The target was a HutD-family protein from Flavobacteriaceae, possibly a single domain of it: MIKISKQNIIPNKWDGGLTYEYFIFPAESKYVERNFDFRISSATIEKVPSNFTKFSGYFRNLVMLDNSLNICRNGLSEDYSKHEIFKFDSNEEIVSNSLGNDFNLMISKRILNHELSIFEGNIIENSDWIILFALSENIIFIDQIEHKLVANDCIVIENFLKNEIELSILSKVILATLNR

The starting binder was a 64-residue minibinder: MSIEMHFESQREEALFRALYFSAILKRLRANGQNYRRLSRAERDRAADEMAPDFYRRFQAAMRA

Modelled complex:
Amino acid sequence: MIKISKQNIIPNKWDGGLTYEYFIFPAESKYVERNFDFRISSATIEKVPSNFTKFSGYFRNLVMLDNSLNICRNGLSEDYSKHEIFKFDSNEEIVSNSLGNDFNLMISKRILNHELSIFEGNIIENSDWIILFALSENIIFIDQIEHKLVANDCIVIENFLKNEIELSILSKVILATLNR
Amino acid sequence: MSIEMHFESQREEALFRALYFSAILKRLRANGQNYRRLSRAERDRAADEMAPDFYRRFQAAMRA
């Protein structure tokens, strides 16, 4: 299990803002080589309009952390609230008309299945990967062990043995599960 | 009889929820049941049945 905090990440600069890479798997994979199974990042969108980078072979799951989102896709406007999950194919042409900080989970289409939700409460998860991203100050228990989180903290659990992981989550998080 | 549960902090509430969930899981396992295979109604009933006694014991422990 790994805990990643935004303040410990050195961001990469791009034309529209900054990107904080929280986690990439496998560890030897690289974003530019497009050979990863999944990648967790947070981007700061600092200008509008902003074109999202096209990226073949992946699903994208995007959540605005501090603003609503208006995008244009295929000539049509779509609106998403803060903390609502925007799912799209990484090869789509998406133009953002909103500024702000996001959460982004890119998942290879080679991955068997995945789910995302905005979740609080008690649950048992046994997926290969369990990802928790704090939307606010939080207290969570993982198999009865306490973890205090601040907003933008992320926990990544590798669970290839398919153990039943007990989760008790006090406040809303982004919960993602992946099976390879 | 439903009870109202009051906690002095977010941490106290989080601790209660975690310990209570673990207690529910232990009871179900002792009865040969699997939480993940239960319906929502069955999960809620198990939780409701244990809540008053567990909350009282928790509050007593927190004040000790």

All structures and outcomes described here were computed, and none comes from an assay.

The site lay mostly on the target's strands, where I124, I139 and F141, joined by L170 in a loop, offered hydrophobic surface among polar residues such as N122, N126, Q144, E146 and E166. The binder laid its first helix across this surface, with Y35 and R36 reaching in from the following loop. Each design was made from the best design so far and compared with it.

## Design 1: S22R and I24L

The first design combined S22R and I24L, both in helix 1, and predicted binding was enhanced. S22 had hydrogen-bonded to the target's Q144, whereas the longer arginine rested against that residue and brought a positive charge near the target's E166. Position 24 made no lasting target contact as either isoleucine or leucine. The arginine is the easier change to rationalize, but neither mutation was tested alone. Both were carried forward.

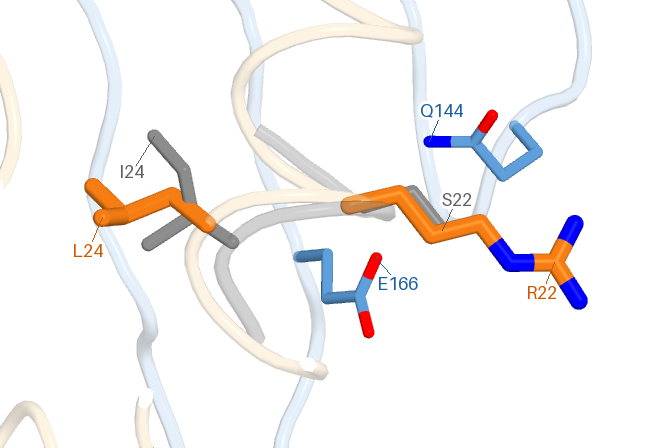
S22R and I24L near the target's Q144 and E166, with old side chains in gray, new ones in orange and target residues in blue. Here and below, any dashes link polar atoms that lie close in one sampled model; a bond that most other predictions lack is treated as absent in the text.

## Design 2: L15I

With L15I in helix 1, the binder was predicted to bind about as well as before. Leucine and isoleucine both lay against the target's F141, so this hydrophobic contact seemed to tolerate a shift in branching. Leucine stayed.

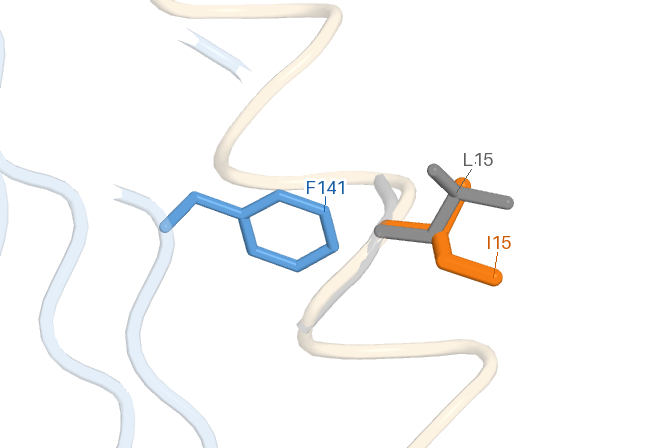
L15I beside the target's F141.

## Design 3: A18Q

For predicted binding, A18Q in helix 1 was inconsequential. The alanine had touched the target's F141, with backbone hydrogen bonds to Q144 and S168. Glutamine leaned on all of these residues but lacked those bonds, while the binder's R17 gained a hydrogen bond to the backbone of the target's L170. The gains and losses may have cancelled, and alanine was retained.

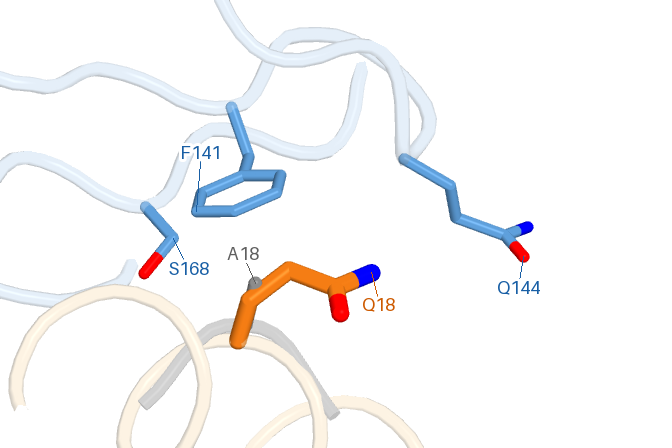
A18Q with the target's F141, Q144 and S168.

## Design 4: R36Y

In the binder's loop, R36Y lowered predicted binding. The arginine had lain along the target's I124 and hydrogen-bonded to N126. The tyrosine variant could not be placed reliably, so its contacts are unknown, but a rigid ring probably could not reproduce the reach and polar tip of arginine. The mutation was dropped.

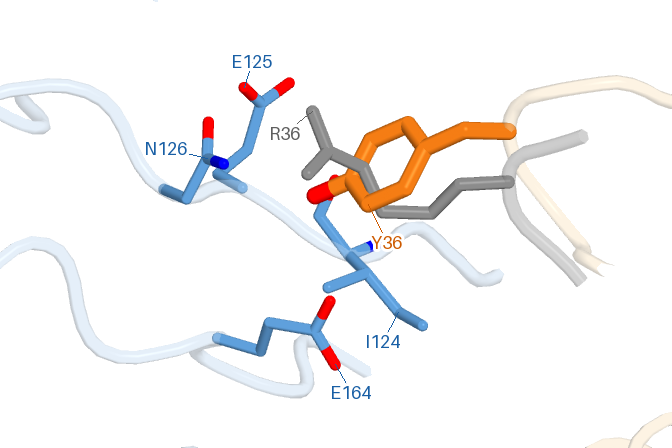
R36Y near the target's I124, E125, N126 and E164.

## Design 5: L25F

Next came L25F in helix 1, and predicted binding was greatly diminished. Leucine had fitted against the target's I124 and E166, and with phenylalanine no dependable binding mode emerged. Both side chains are hydrophobic, which suggests that shape mattered here. Leucine was kept.

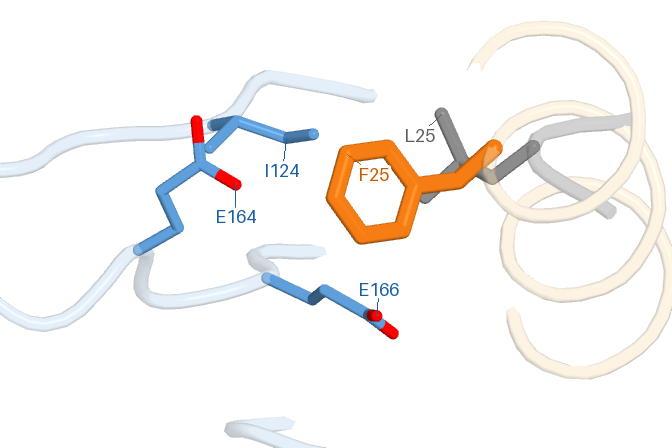
L25F with the target's I124, E164 and E166.

## Design 6: A51I

A51I, in helix 2, made the binder bind better in the prediction. Neither alanine nor isoleucine was in steady touch with the target, so the contacts do not explain the gain. A larger hydrophobic side chain may have firmed up the binder's own fold. This became the best design so far.

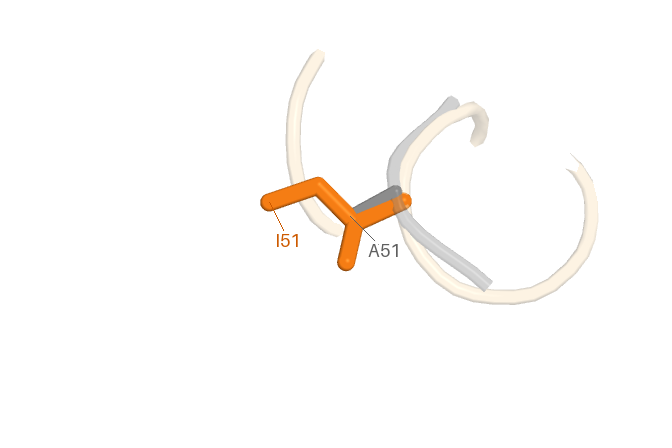
A51I, with no target residue close enough to show.

## Design 7: Y35R

For modelled binding, the loop mutation Y35R was very harmful. The tyrosine had covered the target's I124, and the arginine variant had no well-defined position on the target. A flexible, charged side chain was presumably a poor substitute for a ring on this nonpolar surface. Tyrosine remained.

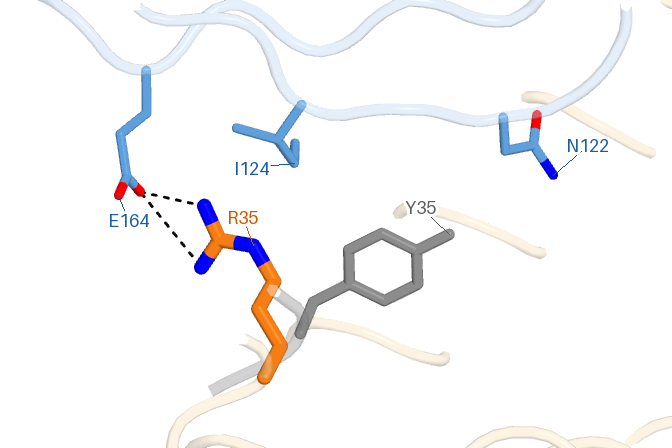
Y35R near the target's N122, I124 and E164.

## Design 8: R11E

Here R11E, in helix 1, sharply lowered predicted binding. R11 had lain against the target's I139 and E146 and formed a salt bridge with the latter, although it also sat near the like charge of K148. The glutamate variant gave no trustworthy complex. Reversing the charge probably turned attraction to E146 into repulsion, and any benefit from K148 did not compensate. It was discarded.

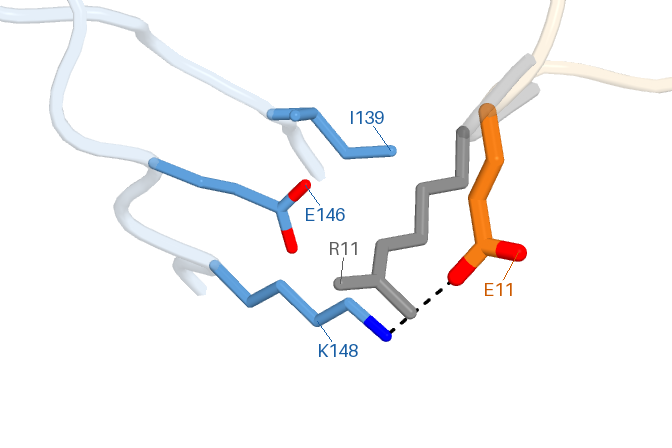
R11E with the target's I139, E146 and K148.

## Design 9: R17E

This design carried R17E, also in helix 1, and computed binding was severely weakened. The arginine had rested on the target's L170 without a salt bridge, and the variant's placement was uncertain. That contact alone hardly explains so large a loss, though the shorter glutamate may have covered the leucine poorly or brought an unwelcome negative charge. R17 was retained.

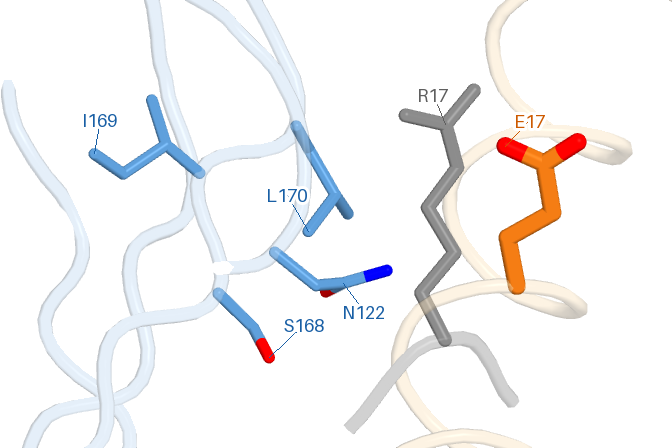
R17E near the target's N122, S168, I169 and L170.

## Design 10: F21Y and L25I

Together, F21Y and L25I in helix 1 made the binder bind far worse in the model. F21 had spread across the target's N122, I123, I124 and E166, with L25 beside it on I124 and E166. No convincing arrangement was found for the variant. The added hydroxyl or the altered branching could have spoiled a close fit, but their effects cannot be separated. Neither was kept.

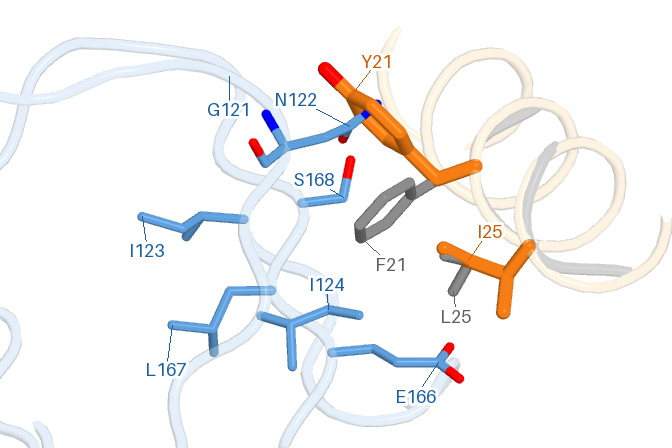
F21Y and L25I, laid onto the earlier design's pose, with the target's G121 to I124 and E166 to S168.

## Design 11: F21M and Y35V

For predicted binding, pairing F21M in helix 1 with Y35V in the loop was strongly detrimental. The original aromatic rings had both touched the target's I124, with F21 extending to N122, I123 and E166, and without them the binder could not be docked with confidence. Methionine and valine are hydrophobic but probably supplied too little flat surface. Either or both could have been responsible, and the pair was set aside.

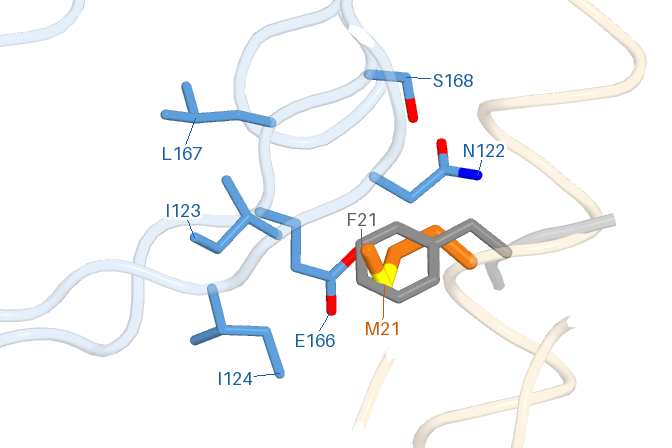
F21M with the target's N122 to I124 and E166 to S168.

## Design 12: R11N

Back in helix 1, R11N lowered expected binding by a large margin. Asparagine still touched the target's I139 but lost the contact and salt bridge with E146, and the binder's L15 came away from F141. Since a neutral residue also did so badly, the result with glutamate was probably more than repulsion: the position seemed to need arginine's length and positive charge. Arginine stayed.

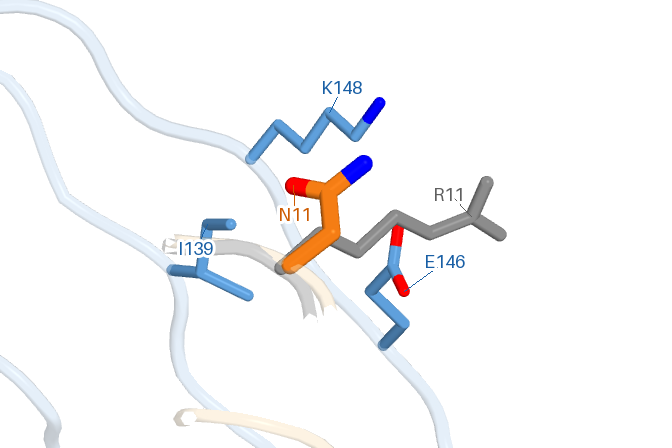
R11N beside the target's I139, E146 and K148.

## Design 13: R36V

The loop was then given R36V, and predicted binding was diminished. Valine preserved the contact with the target's I124 but could not hydrogen-bond to N126, and the binder's F21 lost touch with E166. Taken with the tyrosine result, this suggested that hydrophobic contact alone was not enough at position 36. The mutation was not adopted.

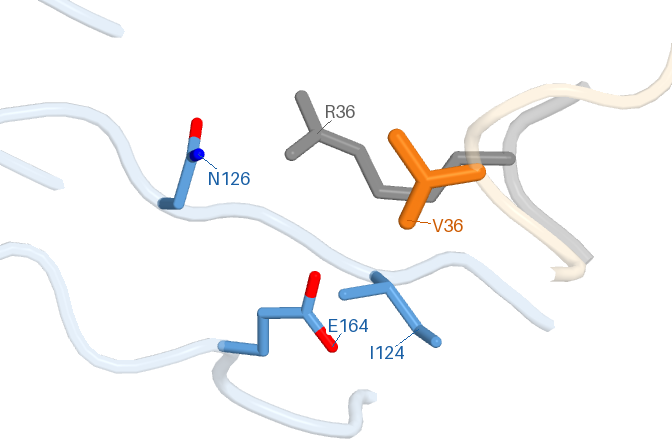
R36V with the target's I124, N126 and E164.

## Design 14: L19R

With L19R in helix 1, the binder was predicted to bind far better. Leucine and arginine each only grazed the target's Q144, and the binder's Y35 lost its contact with I124, so the contacts do not account for the gain. Arginine may have suited this polar rim better, or added longer-range attraction to the site's acidic residues. It joined S22R, I24L and A51I in the best design so far.

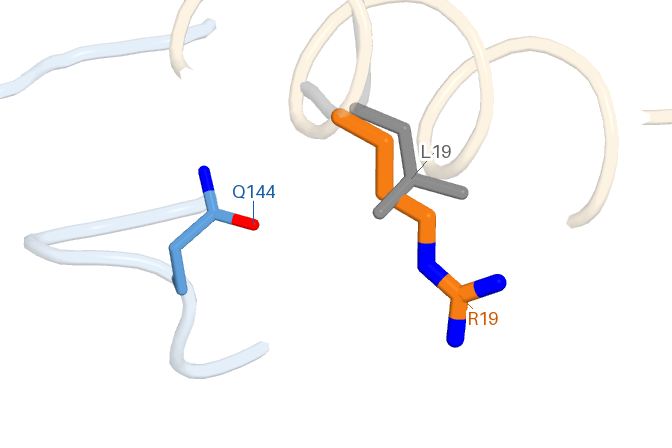
L19R near the target's Q144.

## Design 15: P52V

For computed binding, P52V in helix 2 was harmful. Neither proline nor valine made a sustained contact with the target. Elsewhere, the binder's Y35 returned to the target's I124 while F21 lost E166, hinting that the proline influenced the interface indirectly through the binder's shape. Proline was kept.

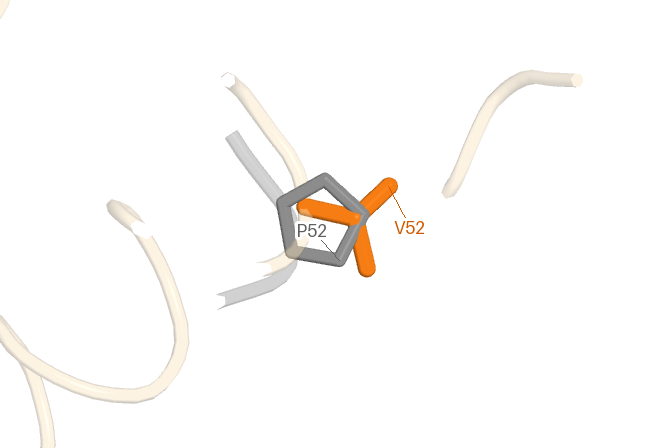
P52V, with no target residue in drawing range.

## Design 16: I3F

Here I3F, in the binder's N-terminal loop, kept predicted binding steady. Neither side chain engaged the target consistently, so the added ring apparently had nothing to contribute. Isoleucine remained.

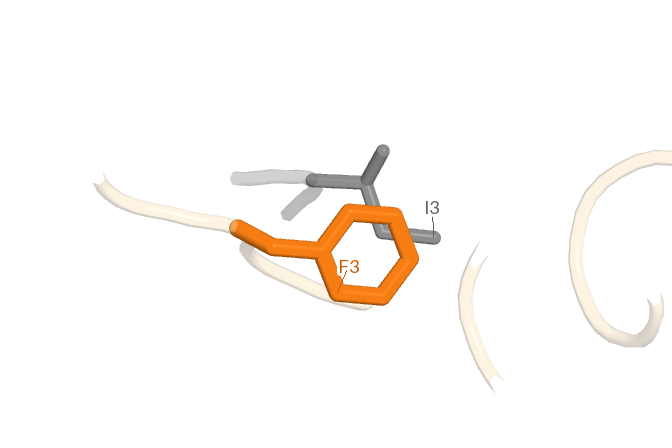
I3F, with no target residue near enough to draw.

## Design 17: Q59M

This design introduced Q59M in helix 2, and modelled binding was essentially unaffected. Neither glutamine nor methionine held a contact with the target. The binder's R11 came near the like charge of the target's K148, at no evident cost. The mutation was not carried forward.

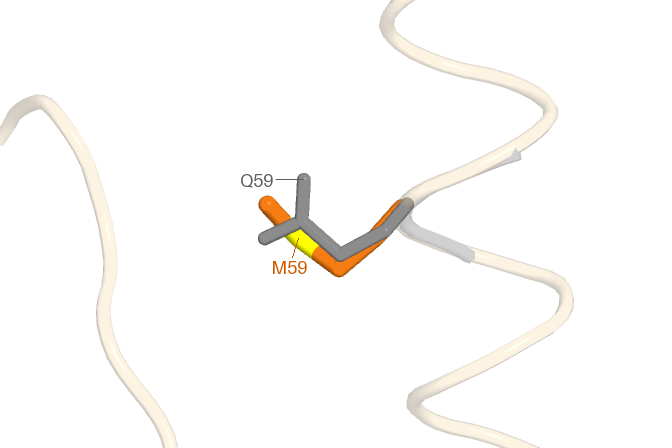
Q59M, with no target residue close enough to appear.

## The final design

The best design overall was design 14, carrying L19R, S22R, I24L and A51I: MSIEMHFESQREEALFRARYFRALLKRLRANGQNYRRLSRAERDRAADEMIPDFYRRFQAAMRA

It was predicted to bind far better than the starting binder, with a confidently modelled interface. The binder's R22 now formed a salt bridge with the target's E166, which R29 had done at the start, and its Y35 hydrogen-bonded to the backbone of the target's N122.

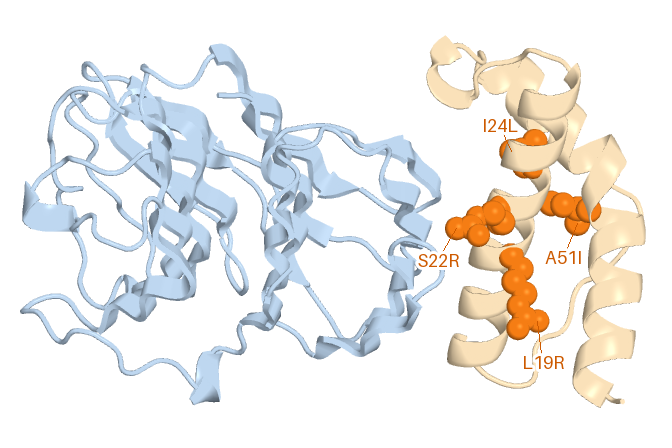
The final complex, with the target in pale blue, the binder in pale orange and side chains that differ from the start as orange spheres.

## What this target wants

The predictions favored a helix that covered the target's hydrophobic residues and met its glutamates with arginines. At one end, the binder's A14, L15 and A18 lay on the target's F141, with isoleucine tolerated at 15 and glutamine at 18, while Q10, E13, A14 and R17 gathered around L170. Further along, the binder's F21 and L25 covered the target's I124, supported from the loop by the aromatic Y35 and the long, hydrogen-bonding R36. The binder's R11 paired with the target's E146, and R22 with E166, although R22 was only introduced alongside I24L. Arginine at 19, isoleucine at 51 and proline at 52 were also favored, despite little or no target contact.

The predictions argued against glutamate at binder positions 11 and 17, asparagine at 11, phenylalanine at 25, arginine at 35, and tyrosine or valine at 36. F21 was changed only in double mutants, but both were predicted to bind far worse, so phenylalanine remained the safest choice there.